Substitutions in an antibody Fv designed against a zinc ribbon protein

The target was a zinc ribbon protein from Pseudomonadota: MMIPKNGSHVTAPFVSRYLIAHACFACRRSWKLPVLFGGVGEGGRSCPACGGGLCLMGRSFKAPKRTDVAQWRKVEALWRRGYRFWSYRSHPGAEPLPATLKEVSGFLRRNPDHPMRLKPARAAAGWR

The starting Fv, numbered sequentially along each chain, was: VH: EVTLKESGPALVKPTQTLTLTCTFSGFSLSTANLLIGWIRQPPGKALEWLANIWSNDNKRYNPSLKNRLTISKDTSKNQVVLTMTNMDPVDTATYYCARDDGLALDVWGQGTMVTVSS VL: DIQMTQSPSSLSASVGDRVTITCLASEDIAESLAWYQQKPGKAPKLLIYAADKLESGVPSRFSGSGSGTDYTLTISSLQPEDFATYYCQQDLFAEFTFGGGTKVEIK

Here is the predicted structure of the unmutated complex.
Amino acid sequence: MMIPKNGSHVTAPFVSRYLIAHACFACRRSWKLPVLFGGVGEGGRSCPACGGGLCLMGRSFKAPKRTDVAQWRKVEALWRRGYRFWSYRSHPGAEPLPATLKEVSGFLRRNPDHPMRLKPARAAAGWR
Amino acid sequence: EVTLKESGPALVKPTQTLTLTCTFSGFSLSTANLLIGWIRQPPGKALEWLANIWSNDNKRYNPSLKNRLTISKDTSKNQVVLTMTNMDPVDTATYYCARDDGLALDVWGQGTMVTVSS
Amino acid sequence: DIQMTQSPSSLSASVGDRVTITCLASEDIAESLAWYQQKPGKAPKLLIYAADKLESGVPSRFSGSGSGTDYTLTISSLQPEDFATYYCQQDLFAEFTFGGGTKVEIK
Repeated sequence: MMIPKNGSHVTAPFVSRYLIAHACFACRRSWKLPVLFGGVGEGGRSCPACGGGLCLMGRSFKAPKRTDVAQWRKVEALWRRGYRFWSYRSHPGAEPLPATLKEVSGFLRRNPDHPMRLKPARAAAGWR
Repeated sequence: EVTLKESGPALVKPTQTLTLTCTFSGFSLSTANLLIGWIRQPPGKALEWLANIWSNDNKRYNPSLKNRLTISKDTSKNQVVLTMTNMDPVDTATYYCARDDGLALDVWGQGTMVTVSS
Repeated sequence: DIQMTQSPSSLSASVGDRVTITCLASEDIAESLAWYQQKPGKAPKLLIYAADKLESGVPSRFSGSGSGTDYTLTISSLQPEDFATYYCQQDLFAEFTFGGGTKVEIK
């Protein structure tokens, strides 16, 4: 089951049934934590190593080895573009996320409306 | 209408800590892809990125300055705050805050000039 | 960290000229590049995002191109209001990097 994006369809807060991966890109570390949907939002968790905010990744996120800088850069680039790492079960025809950093630009060009991507802020503010 | 405005002291003495506030309106720092960045520009020189803060409180700093910078937000006031420690005359610059909408720095404040001298 | 090398550092041109400014990234930035225009005493203004996407309200004489490490801003027919300094900026990695700027002056 696909987790609703940004809680847009949730009327009351609830805690996710599964622990969900969160990442600190500065430290290249990941933790699995329960998520409160419909409540305080995503910005309440701090990285235990550096104190910065943790980024919600998604239930299907598999953290790269901490020393694999290229993979961490790839993951961060996708996250910055609004991608989250949820299950493809409801979207079996969607292109899989790229395996390497070199593939990111082609993937983005082919997929302006990918189901794993949150809409950019300018589109949410009425930009077309 | 989206606006950002920088505020803080115009003059700082060497070794002091600079505190700058970016006050914004016309949007909320609540959308996951949205960030506020700080950029500075010494007189006659190029733009230099300092720090970013995302709506989820993720933070990134210019590596050459990371030990001197702290960025934070106060969502109740629509403000982002940058502190920079141990100011030096070479830090004299115009300081900008700007919004990035997940694609680019699309809206900039007018900038505030900070002079570091005795 | 990513180095962004912008060239030329300055140029002189006449109204009507075609102007080309280049930006070289030290590694592949996957077209995550923006171009900004800055006039004296003013804040920068976004022109191009995602290497080749024109920002709303920006004249069509501005265009961006490139891929991988090599990027170009072109002004097809320079106008008097285009005399300014232009900056490229990579935004693929969360630690943003600006180019050194290109000052476009009237000949």

All structures and effects on binding were computed rather than measured, with each outcome reflecting how a predictive model judged the interface.

The VL D91N+F93P variant was predicted to bind worse than the starting design. In CDR-L3, VL D91 had formed salt bridges with target R80 and R81. The neutral asparagine kept the packing and backbone hydrogen bond to R80 but lost the ionic pairing. VL F93 had rested against target R73 and L101, whereas proline only grazed target E76. Removing a negative charge beside these arginines was a plausible cause, although the substitutions were not tested separately.

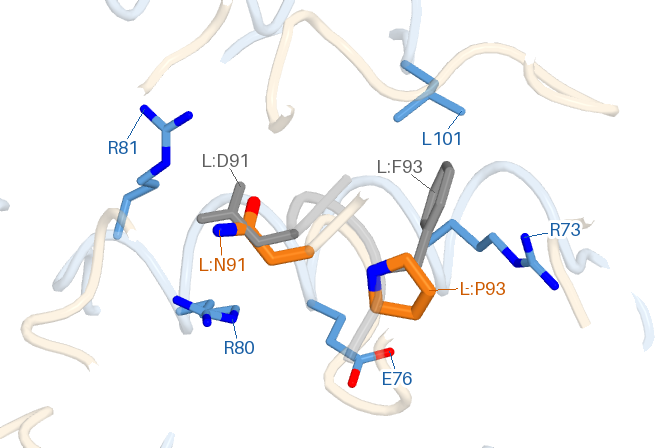
VL D91N+F93P is shown with target R73, E76, R80, R81 and L101, with old side chains in gray, new ones in orange and target residues in blue. Each close-up shows one of several predicted models, with close polar atoms joined by dashes; the text goes by what most predictions agree on, which may be fewer bonds.

According to the prediction, VL E31L made the binder no better or worse at holding the target. The CDR-L1 glutamate had formed a hydrogen bond with target S105 and a salt bridge with target R109, and leucine packed against the same residues instead. That packing may have offset the lost polar interactions. The starting design remained the running best.

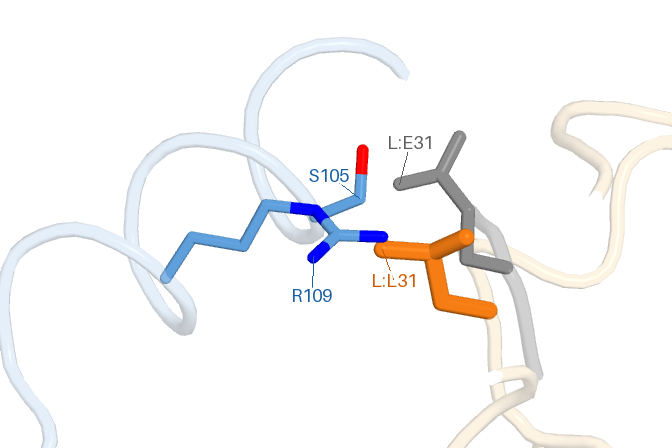
VL E31L is shown beside target S105 and R109.

The VH N33R+L35I+D106P variant lost predicted affinity and was set aside. In CDR-H1, VH N33 had only brushed the target, and arginine placed a positive charge near target R84. VH residue 35 stayed at the fringe of target R80. In CDR-H3, proline exchanged the faint contact of VH D106 with target R122 for packing and a backbone hydrogen bond with target R128. The binder also shifted on the target, and VL D91 lost its salt bridge to target R81. Charge repulsion and this rearrangement may have outweighed the added contacts.

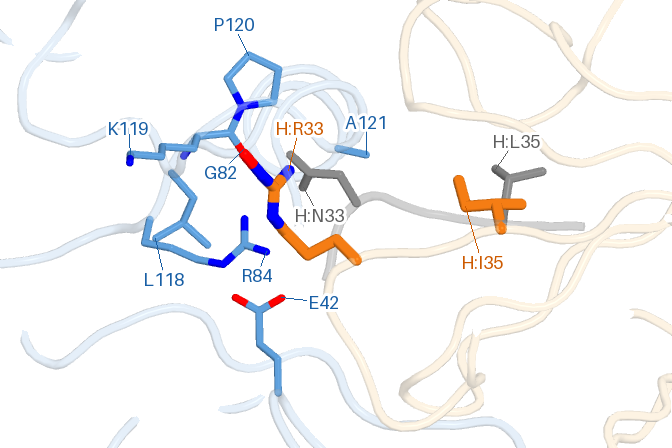
VH N33R+L35I is shown with nearby target residues, including G82, R84, K119 and P120.

The computed effect of VH L29F + VL F93S on affinity was beneficial. VH residue 29, in CDR-H1, had no stable contact with the target before or after. Serine at VL 93 gave up the aromatic packing against target R73 and L101 and scarcely reached target R80, while the framework residue VL I2 came to lie against R73. These contacts did not readily explain the gain, and neither substitution could be credited alone. Both were carried forward in the new running best.

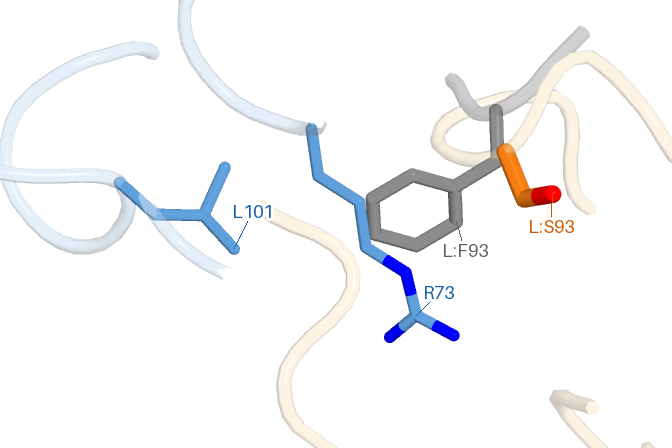
VL F93S is shown with target R73 and L101.

In this binder, VH D101T+G102V + VL L92F did not appreciably alter predicted binding. In CDR-H3, threonine lost the packing and salt bridge of VH D101 with target R122, while VH V102 made a backbone hydrogen bond to target R128, where glycine had only grazed target R80 and R81. In CDR-L3, phenylalanine extended the leucine's contact with target L101 to A77 and V104 and added a backbone hydrogen bond to target R80. Gains and losses may have cancelled, and the running best was unchanged.

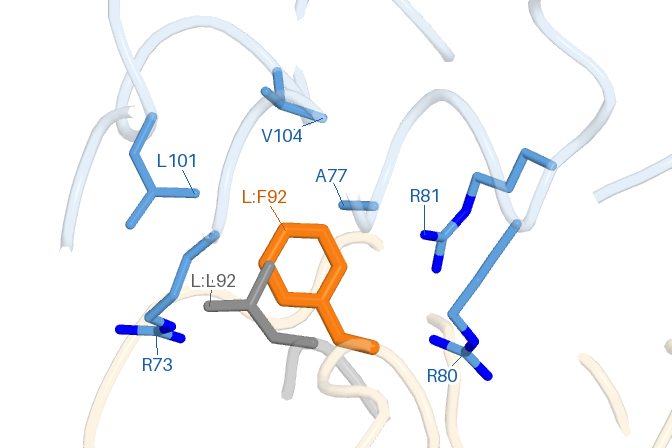
VL L92F is shown among target R73, A77, R80, R81, L101 and V104.

For the VH W54Y+N58A + VL S93P variant, the modelled interface bound better. In CDR-H2, tyrosine preserved the tryptophan's packing against target W79 and R80, while alanine gave up the asparagine's hydrogen bond to the backbone of target G53 and most of its contact with target C55. Unlike serine, VL P93 packed against R73 and E76 on a target helix. This closer fit may have helped, although its share could not be separated from that of the VH changes. The variant became the running best.

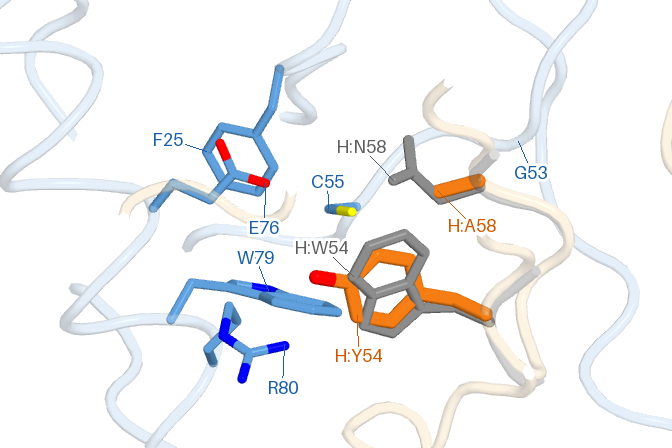
VH W54Y+N58A is shown with target F25, G53, C55, E76, W79 and R80.

VH N56W was predicted to make the binder far worse at holding the target and was not kept. The CDR-H2 asparagine had lightly touched target E42, G53, L54, C55 and W79, whereas tryptophan pressed against target L56 and W79. Contacts were also gained elsewhere, so the contacts alone did not account for the large loss. The bulky indole may have been difficult to accommodate where a small polar side chain had sat.

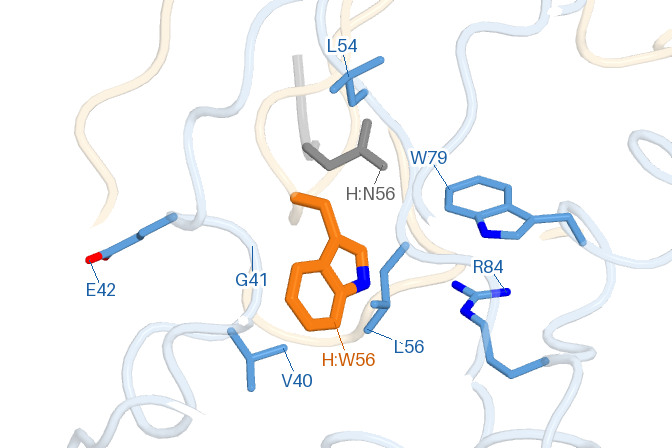
VH N56W is shown with surrounding target residues, including E42, L54, L56 and W79.

The VL S32H+A94D variant was computed to lose affinity and was discarded. Histidine at VL 32, in CDR-L1, made only glancing contacts, as serine had. In CDR-L3, VL A94 had skimmed target E76 and R80, and aspartate instead packed against target R73 and formed a salt bridge with it. However, target R80 lost both its salt bridge with VL D91 and its packing with VL F96, suggesting that the new ion pair came at the expense of more useful interactions.

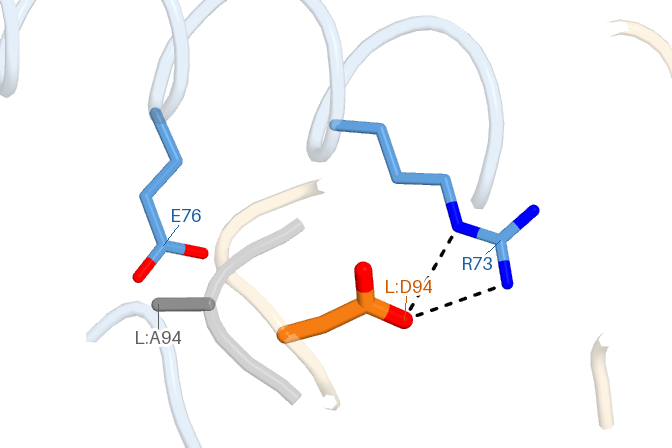
VL A94D is shown with target R73 and E76, with the previous binder superimposed on the new pose.

The expected effect of VL A30M+E55P on affinity was detrimental. In CDR-L1, methionine retained the alanine's contact with target L101 and also reached target K102. In CDR-L2, proline replaced a salt bridge to target R128 with packing against target W127. Elsewhere, VH R99 came near the like-charged target R122, although VH D106 gained a salt bridge to that residue. Either the added bulk or the lost charge could have been responsible, and neither substitution was retained.

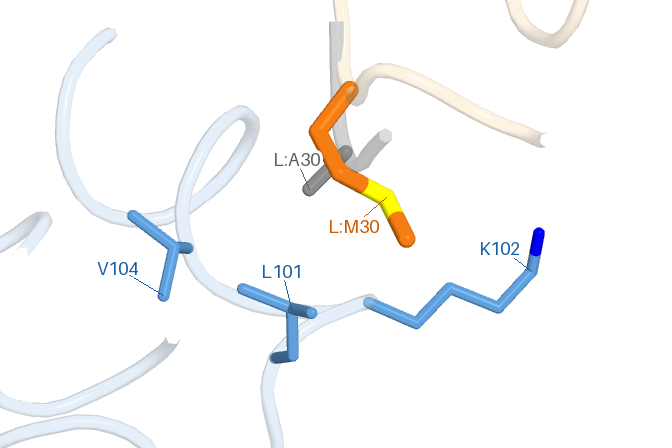
VL A30M is shown with target L101, K102 and V104.

In the running best, VH L35V+Y54H + VL A30M sharply reduced predicted binding. Valine at VH 35 packed against target R80, which leucine had hardly reached, but histidine at VH 54 lost the tyrosine's contact with R80 and kept only target W79. VL M30 lay against target V104 as well as L101. The binder moved, gaining hydrogen bonds through VH while losing the salt bridge from VL D91 to target R80 and the contact of VL L92 with target L101. Disruption around R80 was a possible cause, and the variant was dropped.

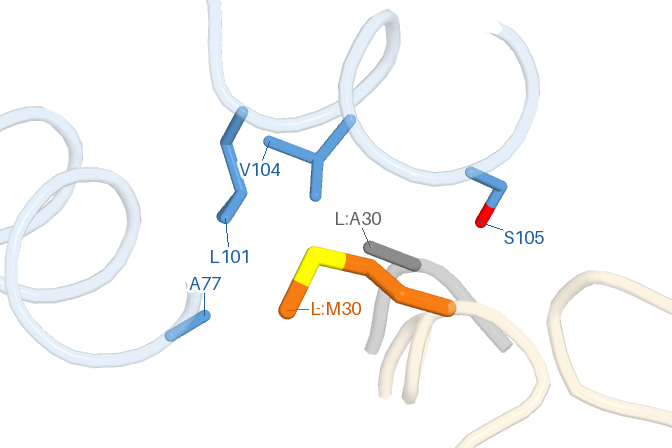
VL A30M is shown with target A77, L101, V104 and S105.

The VH R60G variant was predicted to bind far worse and was not carried forward. This CDR-H2 arginine had packed against target A26 and formed a salt bridge with target E76, whereas glycine made no lasting contact. A new hydrogen bond from VH Y54 to target R80 evidently did not compensate. Because the substitution was made alone, it pointed to the length and positive charge of the arginine as important.

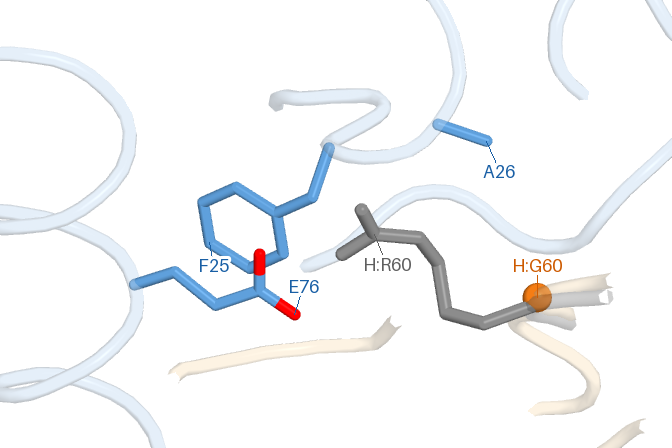
VH R60G is shown with target F25, A26 and E76.

According to the prediction, VL P93T made the binder better at holding the target. Threonine packed against target R73 and E76 just as proline had, and the differences lay elsewhere. VL D91 regained a backbone hydrogen bond to target R80, VH L103 met target W127, and VL A30 moved from target L101 to V104. Threonine may have preserved the helix contact while letting CDR-L3 settle more favorably. This variant became the running best.

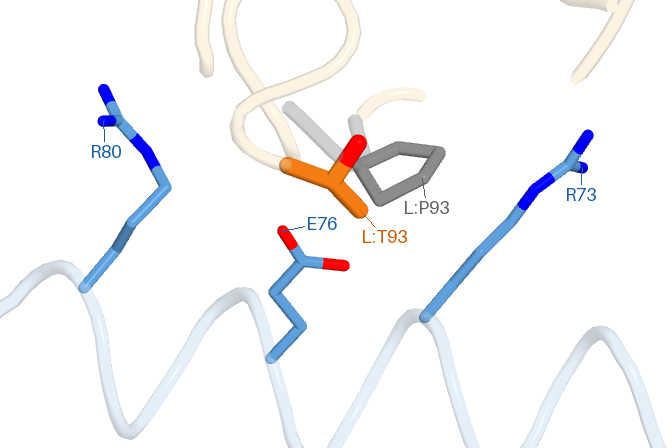
VL P93T is shown with target R73, E76 and R80.

The VL S32K+A94G variant kept about the same predicted affinity and was not adopted. Lysine replaced the serine's hydrogen bond to target R81 with packing, which may have balanced the cost of bringing like charges together. Glycine at VL 94 retained the hydrogen bond to target E76, which ran through the backbone and needed no side chain on the binder.

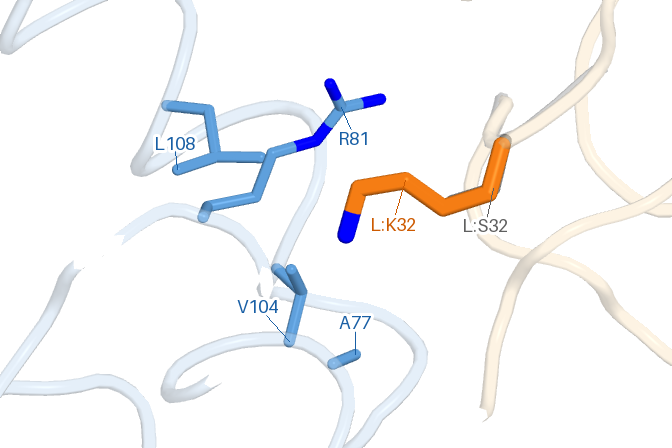
VL S32K is shown with target A77, R81, V104 and L108.

No effect on affinity was expected from VL E31D. The shorter aspartate preserved both the packing against target S105 and the salt bridge with target R109. Together with the earlier leucine variant, this suggested a tolerant position. The running best was unchanged.

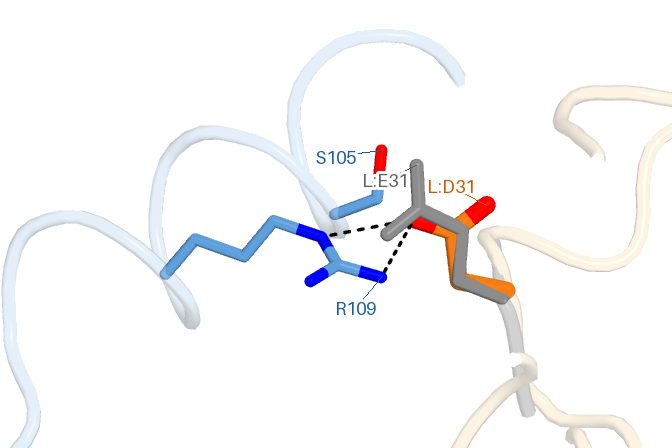
VL E31D is shown beside target S105 and R109.

The best design overall carried VH L29F+W54Y+N58A + VL F93T relative to the start. It was predicted to bind far better than the starting design, and its interface was modelled with confidence.

Its sequence was: VH: EVTLKESGPALVKPTQTLTLTCTFSGFSFSTANLLIGWIRQPPGKALEWLANIYSNDAKRYNPSLKNRLTISKDTSKNQVVLTMTNMDPVDTATYYCARDDGLALDVWGQGTMVTVSS VL: DIQMTQSPSSLSASVGDRVTITCLASEDIAESLAWYQQKPGKAPKLLIYAADKLESGVPSRFSGSGSGTDYTLTISSLQPEDFATYYCQQDLTAEFTFGGGTKVEIK

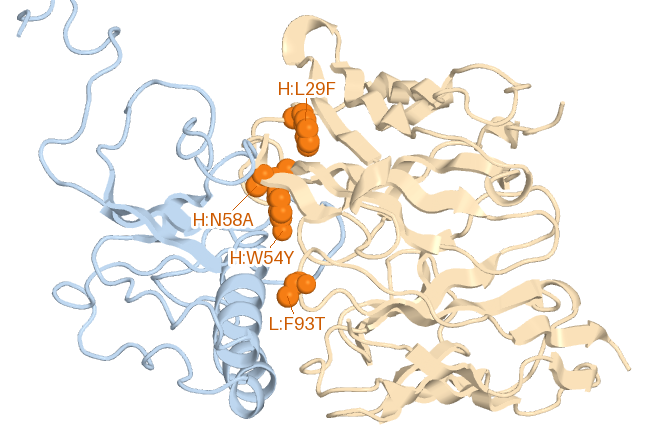
The final complex is shown with the target in pale blue, the binder in pale orange and side chains that differ from the start as orange spheres.

Overall, the predictions favored a binder that met this arginine-rich surface with acidic side chains. VL D91 paired with target R80 and R81, and every variant that lost either salt bridge had weaker predicted binding, although each carried several substitutions. VH D100 also paired with target R80, VL E27 with target R73, VL E31 and D52 with target R109, and VH D101 and VL E55 with target R122, though the charge at VL 31 appeared dispensable. The clearest requirement had the opposite polarity: arginine at VH 60, facing target E76.

The predictions also favored tyrosine or tryptophan at VH 54 against target W79 and R80, and threonine over proline at VL 93 against target R73 and E76, with VL L92 and F96 supplying hydrophobic packing nearby. They argued against tryptophan at VH 56 and removal of the VH 60 side chain and, less certainly, against methionine at VL 30 and a positive charge beside target R84. Added contacts were not favored when they came with the loss of salt bridges at target R80 or R81.